# A minibinder for the arginine-rich helix of ribosomal protein uL29c

The target is uL29c, a protein of the large subunit of the plastid ribosome.

Target sequence: MTLPKILDVIQMDDSSLSEEIIAIKRQLFDLRLKRATRQDFKPHLFKHSKHRLAQLLTVEKSRAQSN

Starting binder, 87 residues: PSPEVRRKIKALEELKRELLKILKKIMEALRPIVKAAAKIIAAAEGMSPGEAESFEEDSLDQLGDTGEAIAAGIDYMVDLAKHKARQ

Co-folded model of the target and the binder:
């Protein structure tokens, strides 16, 4: 992902934003499960996914407050 | 969303908070048990003091990682359920 991620998130409609949040939460669950069971995982994916989720949740909260 | 859907979503949020509180209490209760078990195992395996300390720390880290994984699963499943309730 070389595009600015906050710009990408701002452009999502509400349905796409909701689906992306669920997808990232699933990915974080899978990564935490791999870590807990001592399977190989890429730590940079974990950091990236947490950052992405923070961006998505910030935009979601902003839209909810504007309604 | 309809008032019925809003009530379901609020109930799911409350359930998540209660489940995470229970999980936290369970993990806190498990910590001294895992610590004691790690000491017993280290002694049985003839570990040096440094090896025993590392084994105990690793065991507690694995318990912590397990708790975090369960919490992430709860969070994901509740969010998925909220999404389905809005359908």
């Amino acid at each position: 992902m070389t595009l600015p991620k906050i710009l990408d998130v701002i452009q999502m409609d509400d349905s796409s934003l909701s689906e992306e949040i669920i997808a990232i939460k699933r990915q974080l669950f899978d990564l935490r499960l791999k870590r807990a069971t001592r399977q190989d995982f890429k730590p940079h994916l974990f950091k990236h996914s947490k950052h992405r989720l923070a961006q998505l949740l910030t935009v979601e909260k902003s839209r909810a407050q504007s309604n | 969303p309809s008032p019925e859907v809003r009530r379901k979503i609020k109930a799911l949020e409350e359930l998540k908070r209660e489940l995470l509180k229970i999980l936290k209490k369970i993990m806190e209760a498990l910590r001294p048990i895992v610590k004691a078990a790690a000491k017993i195992i280290a002694a049985a395996e003839g570990m040096s003091p440094g090896e025993a300390e590392s084994f105990e720390e690793d065991s507690l880290d694995q318990l912590g990682d397990t708790g975090e994984a369960i919490a992430a699963g709860i969070d994901y499943m509740v969010d998925l359920a909220k999404h389905k309730a809005r359908q």

The site runs along a helical stretch of the target, from Ser15 to Ala36, and ends at Arg38 in a loop. Lys25, Arg26, Arg32, Arg35 and Arg38 make it positively charged, while Ile22, Leu28, Phe29 and Leu33 supply nonpolar surface. The binder lays its second helix along this site.

Every structure and change in binding described here comes from computation, and none has been seen in an experiment. Each variant carries substitutions in the current lead, the best binder so far, and is compared with it.

## The middle of the site

The first variant is A72M/D75W. In the starting binder, Ala72 rests on target Phe29, and Asp75 forms a salt bridge with target Lys25. The pair is predicted to destabilize the complex severely, and no reliable binding arrangement emerges. Added bulk and the lost charge pair are both plausible causes.

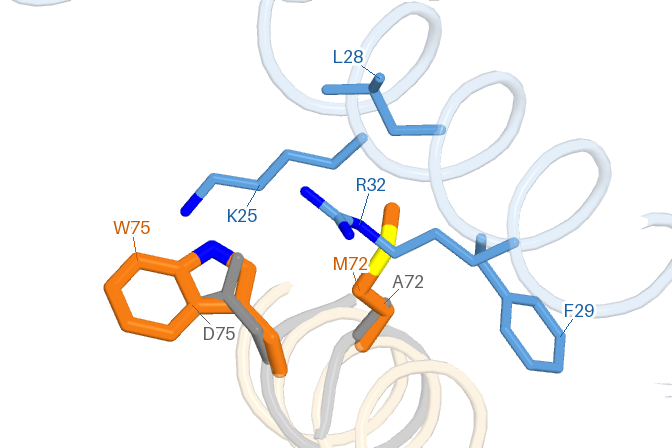
D75W and A72M laid onto the earlier design's pose near target Lys25 and Phe29, with old side chains gray, new ones orange and target residues blue. The close-ups each come from a single predicted structure, whose polar contacts are dashed; only those that persist from model to model count as bonds in the text.

G73L/D79S replaces a glycine that grazes target Phe29 and an aspartate salt-bridged to target Lys25. The modelled interface improves, and this variant becomes the current lead. Leu73 packs against Phe29 and Ser79 hydrogen-bonds to Lys25, although binder Glu68 loses its salt bridge to target Arg35. Leucine may help by covering the aromatic ring and steadying the helix, but its share cannot be separated from the serine's.

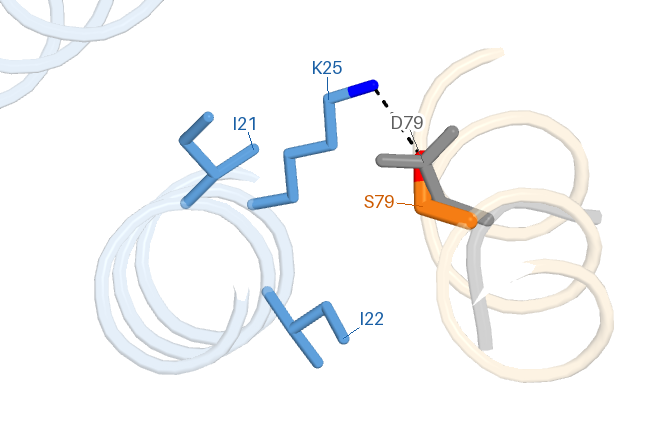
D79S beside target Ile21, Ile22 and Lys25.

## The arginine cluster and its neighbours

In T66W/A69Q/D75Q, the outgoing Thr66 brushes target Ala36, Ala69 lies against target Arg32, and Asp75 pairs with target Lys25. By the model, this variant is far less likely to bind, and its position on the target is uncertain. The larger side chains may crowd the helices apart, while glutamine cannot keep the salt bridge.

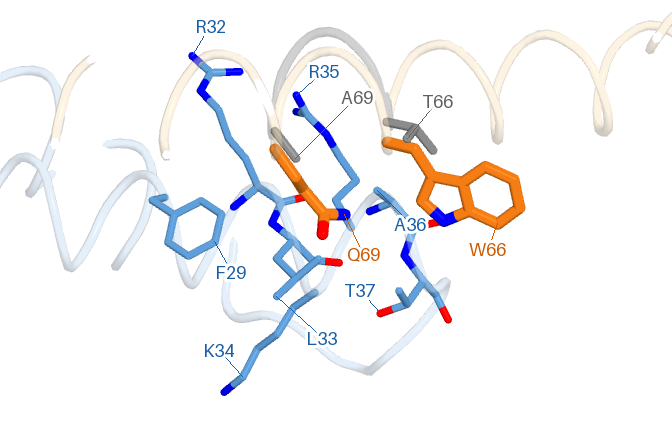
A69Q and T66W laid onto the earlier design's pose near target Arg32, Leu33 and Ala36.

D65N/E68R alters two acidic residues. Asp65 touches target Arg35 and Ala36 and forms salt bridges with Arg35 and Arg38, while Glu68 only skims target Arg32. The modelled interface deteriorates sharply, leaving no dependable structure. Removing negative charge and adding an arginine probably turns attraction into repulsion here.

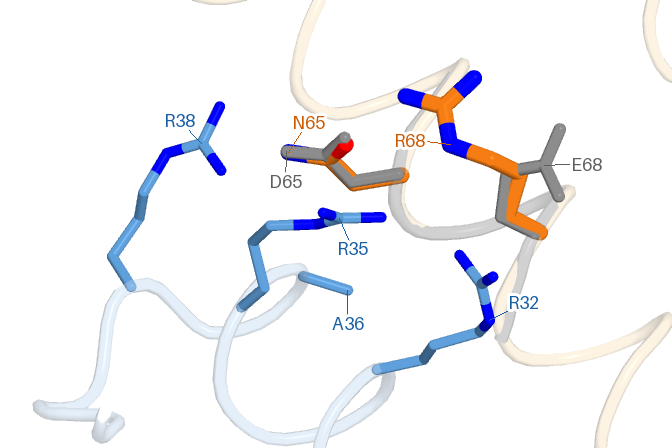
D65N and E68R laid onto the earlier design's pose near target Arg32, Arg35 and Arg38.

Q62N/L73K/Y76D reaches along the site. Gln62 hydrogen-bonds to the backbone of target Ala36 and leans on Arg38, Leu73 covers target Phe29, and Tyr76 lies across target Ile22, Lys25 and Arg26. A large destabilization is predicted, with no credible placement of the binder. Charged groups likely make poor replacements for the packing surfaces, and asparagine may fall short of the backbone.

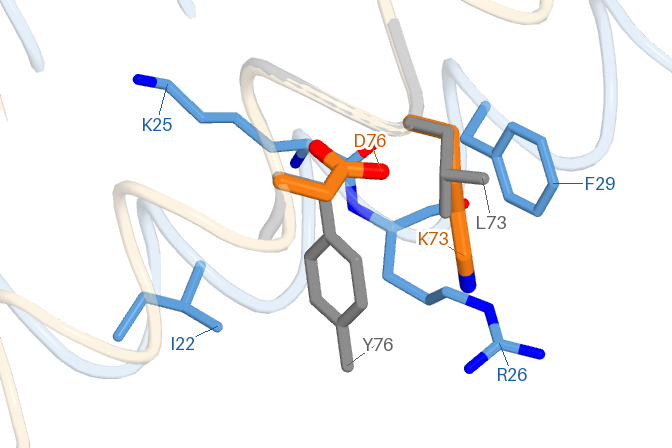
Y76D and L73K laid onto the earlier design's pose near target Ile22, Lys25, Arg26 and Phe29.

D65S/A72L/H83F changes the aspartate paired with target Arg35 and Arg38, the alanine on target Phe29, and a histidine that hydrogen-bonds to target Ser18 and touches Ile22. The variant is less likely to bind, by the model. Leu72 reaches target Leu28, Phe29, Arg32 and Phe46, Phe83 meets target Ser18, Glu19 and Ile22, and binder Glu68 settles against Arg32. Ser65 hydrogen-bonds to Arg35. The wider packing apparently fails to repay the lost salt bridges and the bond to Ser18.

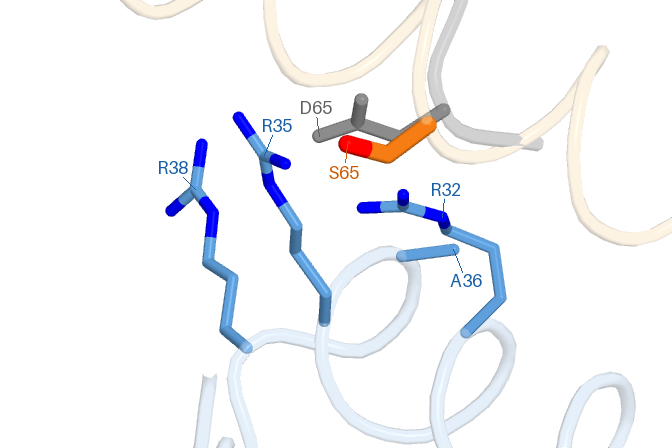
D65S among target Arg32, Arg35, Ala36 and Arg38.

## Beside target Phe29 and Arg32

L60E/A72S combines a change at Leu60, which has no lasting target contact, with one at Ala72, on target Phe29. The modelled interface is essentially unchanged, so the current lead stays. Ser72 keeps the packing and hydrogen-bonds to the Phe29 backbone and to target Arg32, while binder Glu68 regains its bridge to target Arg35. The new bonds may only offset the cost of taking polar groups out of water.

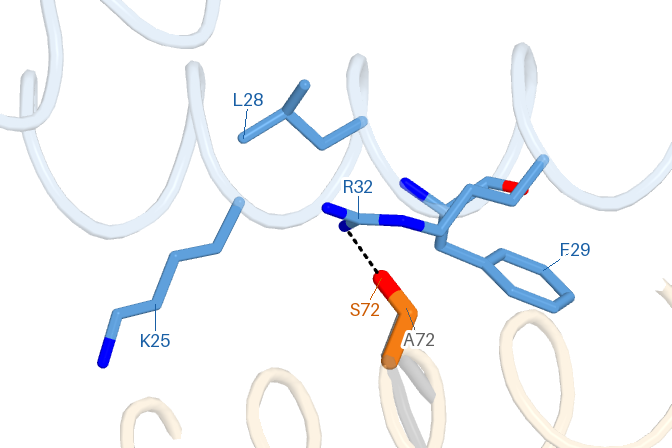
A72S beside target Phe29 and Arg32.

E45M/A72S joins the same substitution at target Phe29 to one at Glu45, which makes no regular contact from the binder's first helix. Predicted stability stays about level, and the variant is set aside. The serine's hydrogen bonds and the Glu68 salt bridge reappear, again without a net benefit.

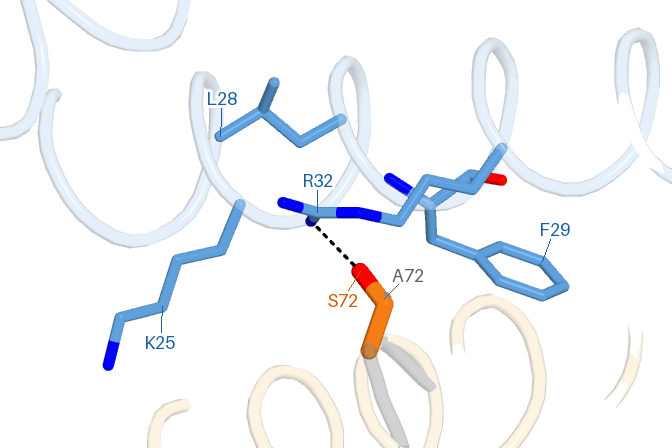
A72S with target Lys25, Leu28, Phe29 and Arg32.

L63H/A72S again replaces the alanine on target Phe29, this time with a change at Leu63, which lacks a steady partner on the target. The combination is predicted to stabilize the complex, and both substitutions enter the current lead. Ser72 and Glu68 bond as in the previous two variants, and His63 makes no persistent contact. The comparison points to a role for His63, alone or with the serine, but the contacts do not explain it.

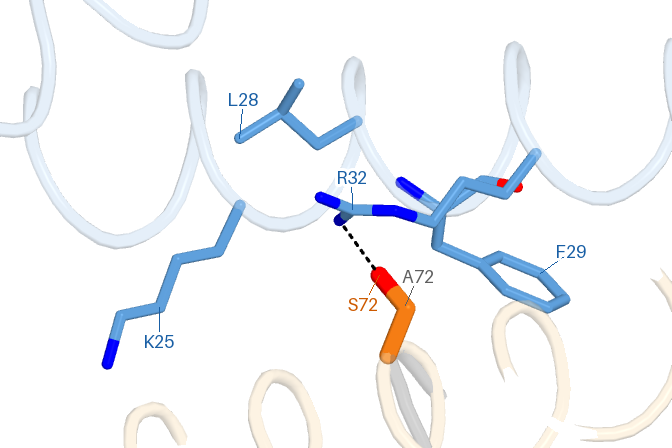
A72S facing target Leu28, Phe29 and Arg32.

## Along the binder's second helix

Q62F/D65I puts hydrophobic residues in place of the glutamine bonded to target Ala36 and the aspartate paired with target Arg35 and Arg38. Binding becomes much less likely, by the model, and no trustworthy arrangement is found. Neither new side chain can form those polar interactions, which probably accounts for the loss.

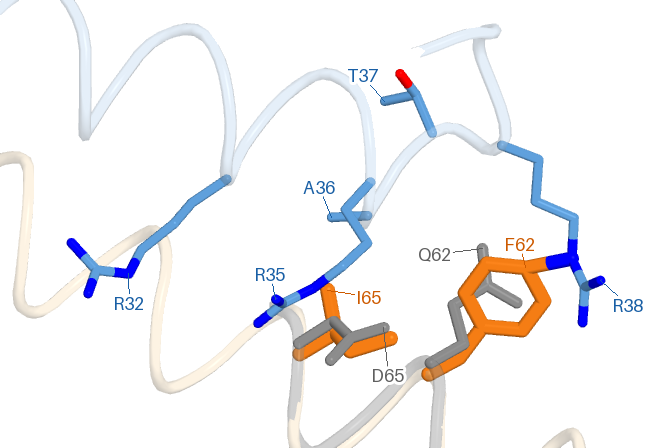
D65I and Q62F near target Arg35, Ala36 and Arg38.

L73W/Y76M exchanges the leucine on target Phe29 and the tyrosine spanning target Ile22, Lys25 and Arg26. The modelled interface holds about steady, and the current lead is kept. Trp73 still covers Phe29, Met76 retains Lys25 and Arg26 but loses Ile22, and binder His83 adds packing against target Ser18. These two positions seem to tolerate other large, mostly nonpolar side chains.

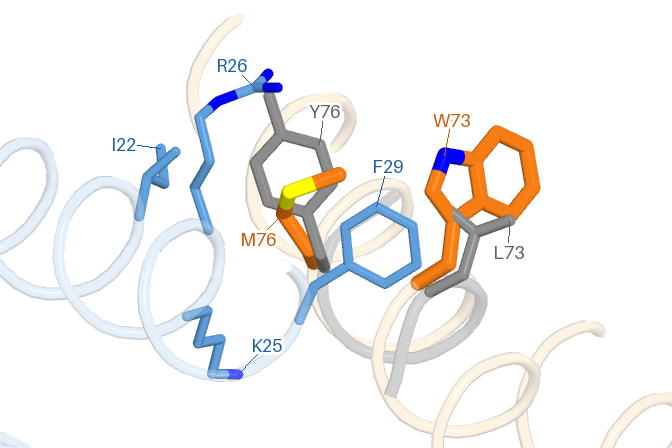
Y76M and L73W against target Ile22, Lys25, Arg26 and Phe29.

S72D/L73G/S79D restores two starting residues and adds an aspartate at position 72. In the current lead, Ser72 bonds to target Phe29 and Arg32, Leu73 rests on Phe29, and Ser79 touches and bonds to target Lys25. The changes are predicted to destabilize the complex greatly, and the new contacts cannot be assigned. Besides undoing an earlier gain, they may force a carboxylate against an aromatic ring and backbone.

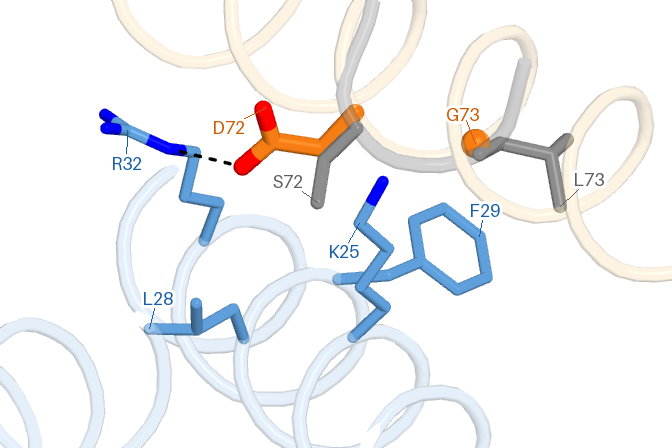
S72D and L73G near target Leu28, Phe29 and Arg32.

Q62N/H83E acts at opposite ends of the interface, where Gln62 bonds to the backbone of target Ala36 and His83 meets target Ser18 and Ile22. The modelled interface deteriorates markedly. Glu83 preserves the histidine's contacts, whereas Asn62 touches target Arg38 but loses the backbone bond. The shorter amide is a likely cause, though placing a glutamate near target Glu19 could also contribute.

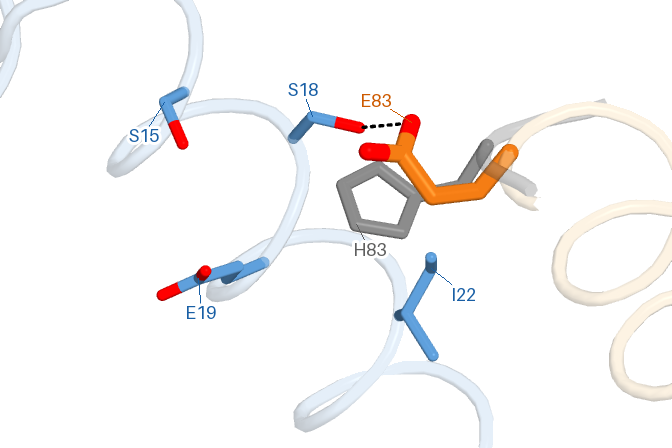
H83E among target Ser15, Ser18, Glu19 and Ile22.

Q62L/A69V alters the same glutamine at target Ala36 and the alanine against target Arg32. By the model, the result is far less likely to bind. Val69 spreads onto target Phe29, Arg32 and Leu33, and Leu62 touches Ala36 without a hydrogen bond. The missing bond may outweigh the added packing, or the branched valine may fit poorly between the helices.

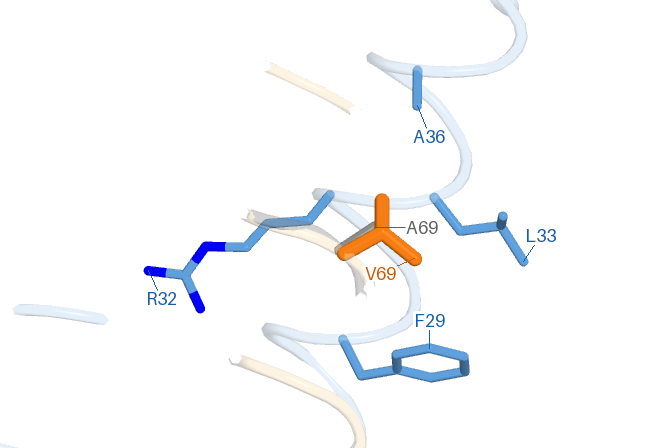
A69V near target Phe29, Arg32, Leu33 and Ala36.

## The rim, the outer surface and the flanking charges

D61N/T66I/M77L changes peripheral residues: Asp61 grazes target Arg38, Thr66 grazes target Ala36, and Met77 has no regular contact. Together they are predicted to stabilize the complex, and all three are carried into the current lead. Asn61 and Ile66 remain marginal contacts and Leu77 gains none, so the interface offers no clear explanation. An effect on the binder's own helix is possible.

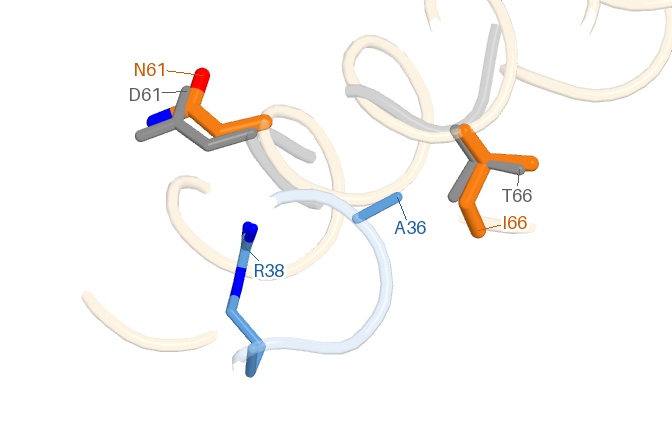
D61N and T66I beside target Ala36 and Arg38.

E18R/E45M/G64D involves three binder residues without sustained target contact. The variant is about as likely to bind as the current lead, by the model, and is not adopted. The new side chains also leave the target alone, which probably explains why their charges matter so little.

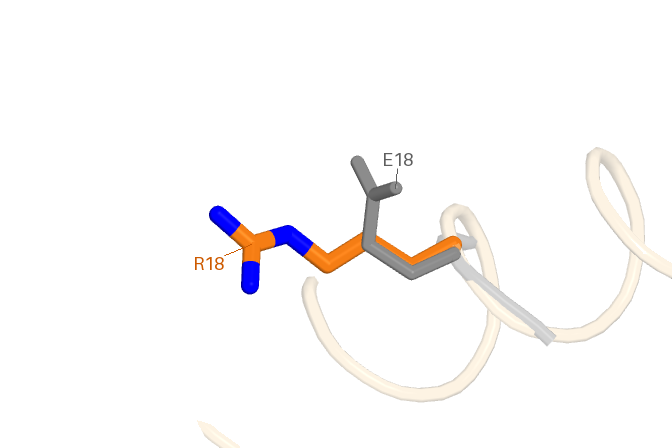
E18R on the binder, with no target residue close enough to draw.

Q62I/D65A replaces the glutamine bonded to target Ala36 and the aspartate bridging target Arg35 and Arg38. A steep deterioration of the modelled interface follows. Ile62 still touches Arg38, and Ala65 touches Arg35 and Ala36, but the polar links are gone. Binder Ser72 also loses its bond to the backbone of target Phe29, suggesting that this end helps seat the middle of the helix.

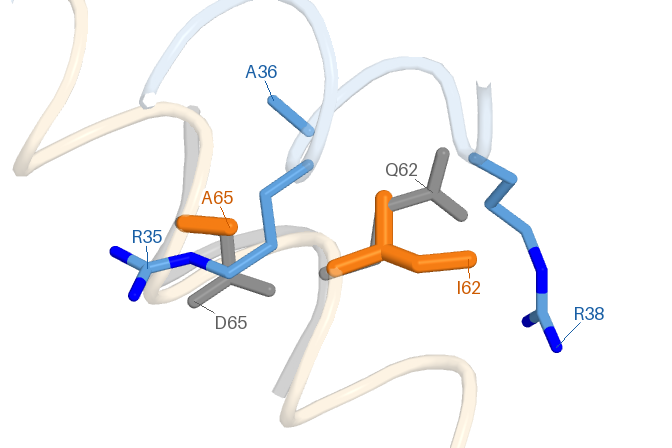
D65A and Q62I near target Arg35, Ala36 and Arg38.

E14R/I40A lies in the binder's first helix, where neither Glu14 nor Ile40 consistently meets the target. No appreciable change in stability is predicted, and the current lead stands. Arg14 and Ala40 make no steady contacts either, as would fit positions outside the interface.

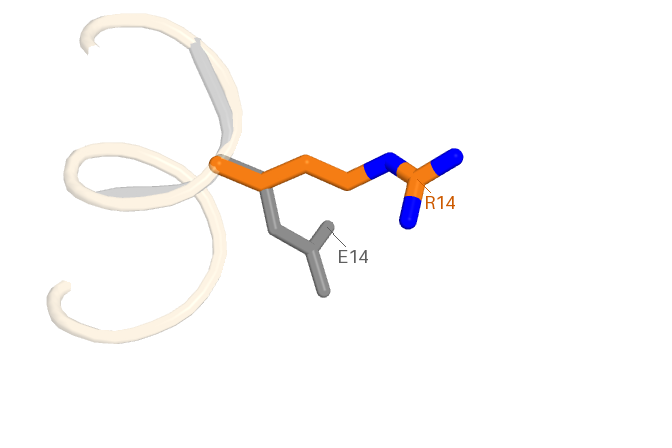
E14R on the binder, with no target residue near enough to show.

In L73M/D75N/L80F, the outgoing Leu73 lies on target Phe29, Asp75 pairs with target Lys25, and Leu80 rests against target Ile22. The modelled interface deteriorates. Met73 maintains the Phe29 contact, Asn75 trades the salt bridge for a hydrogen bond, and Phe80 scarcely reaches Ile22. The lost charge, the looser packing or both may be responsible.

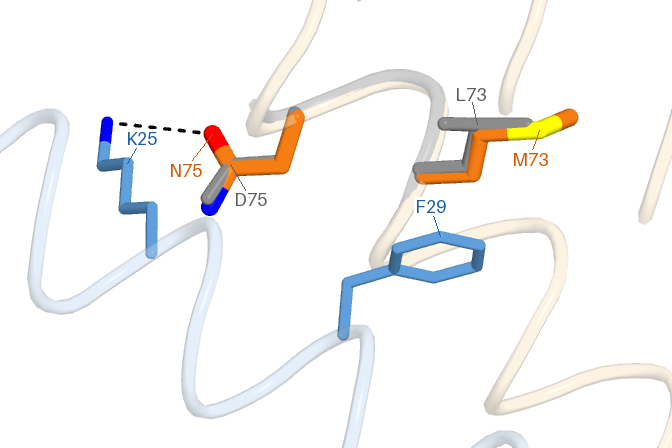
D75N and L73M beside target Lys25 and Phe29.

## The interface as a whole

The best design carries D61N/L63H/T66I/A72S/G73L/M77L/D79S. By the model, it is far more likely to bind than the starting design, and its interface is predicted with confidence.

Final sequence: PSPEVRRKIKALEELKRELLKILKKIMEALRPIVKAAAKIIAAAEGMSPGEAESFEEDSLNQHGDIGEAIASLIDYLVSLAKHKARQ

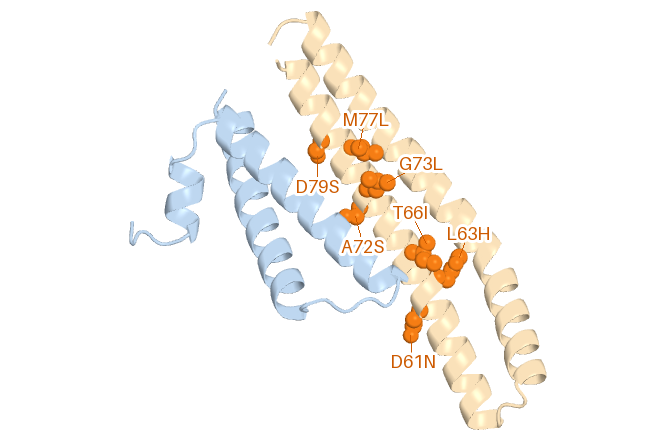
The final complex, with the target pale blue, the binder pale orange and side chains that differ from the start as orange spheres.

The predictions favor a helix that answers the target's charges and covers its nonpolar patches. Because substitutions always come in groups here, the preference at each position is an inference. At the arginine-rich end, binder Gln62 reaches the backbone of target Ala36, and Asp65 pairs with target Arg35 and Arg38, supported by Glu68. Farther along, Asp75 pairs with target Lys25. Every variant that changes Gln62, Asp65 or Asp75 is predicted to bind less well.

In the middle, the model favors small binder residues, alanine at 69 and serine or alanine at 72, against target Arg32 and Phe29. Large, mostly nonpolar side chains suit positions 73 and 76. Beyond them, Ser79 bonds to target Lys25, Leu80 covers target Ile22, and His83 bonds to target Ser18. The predictions argue against bulk at 69 and 72, against charge at 72, 73 and 76, and against giving up the polar anchors at 62, 65 and 75 in exchange for more hydrophobic contact.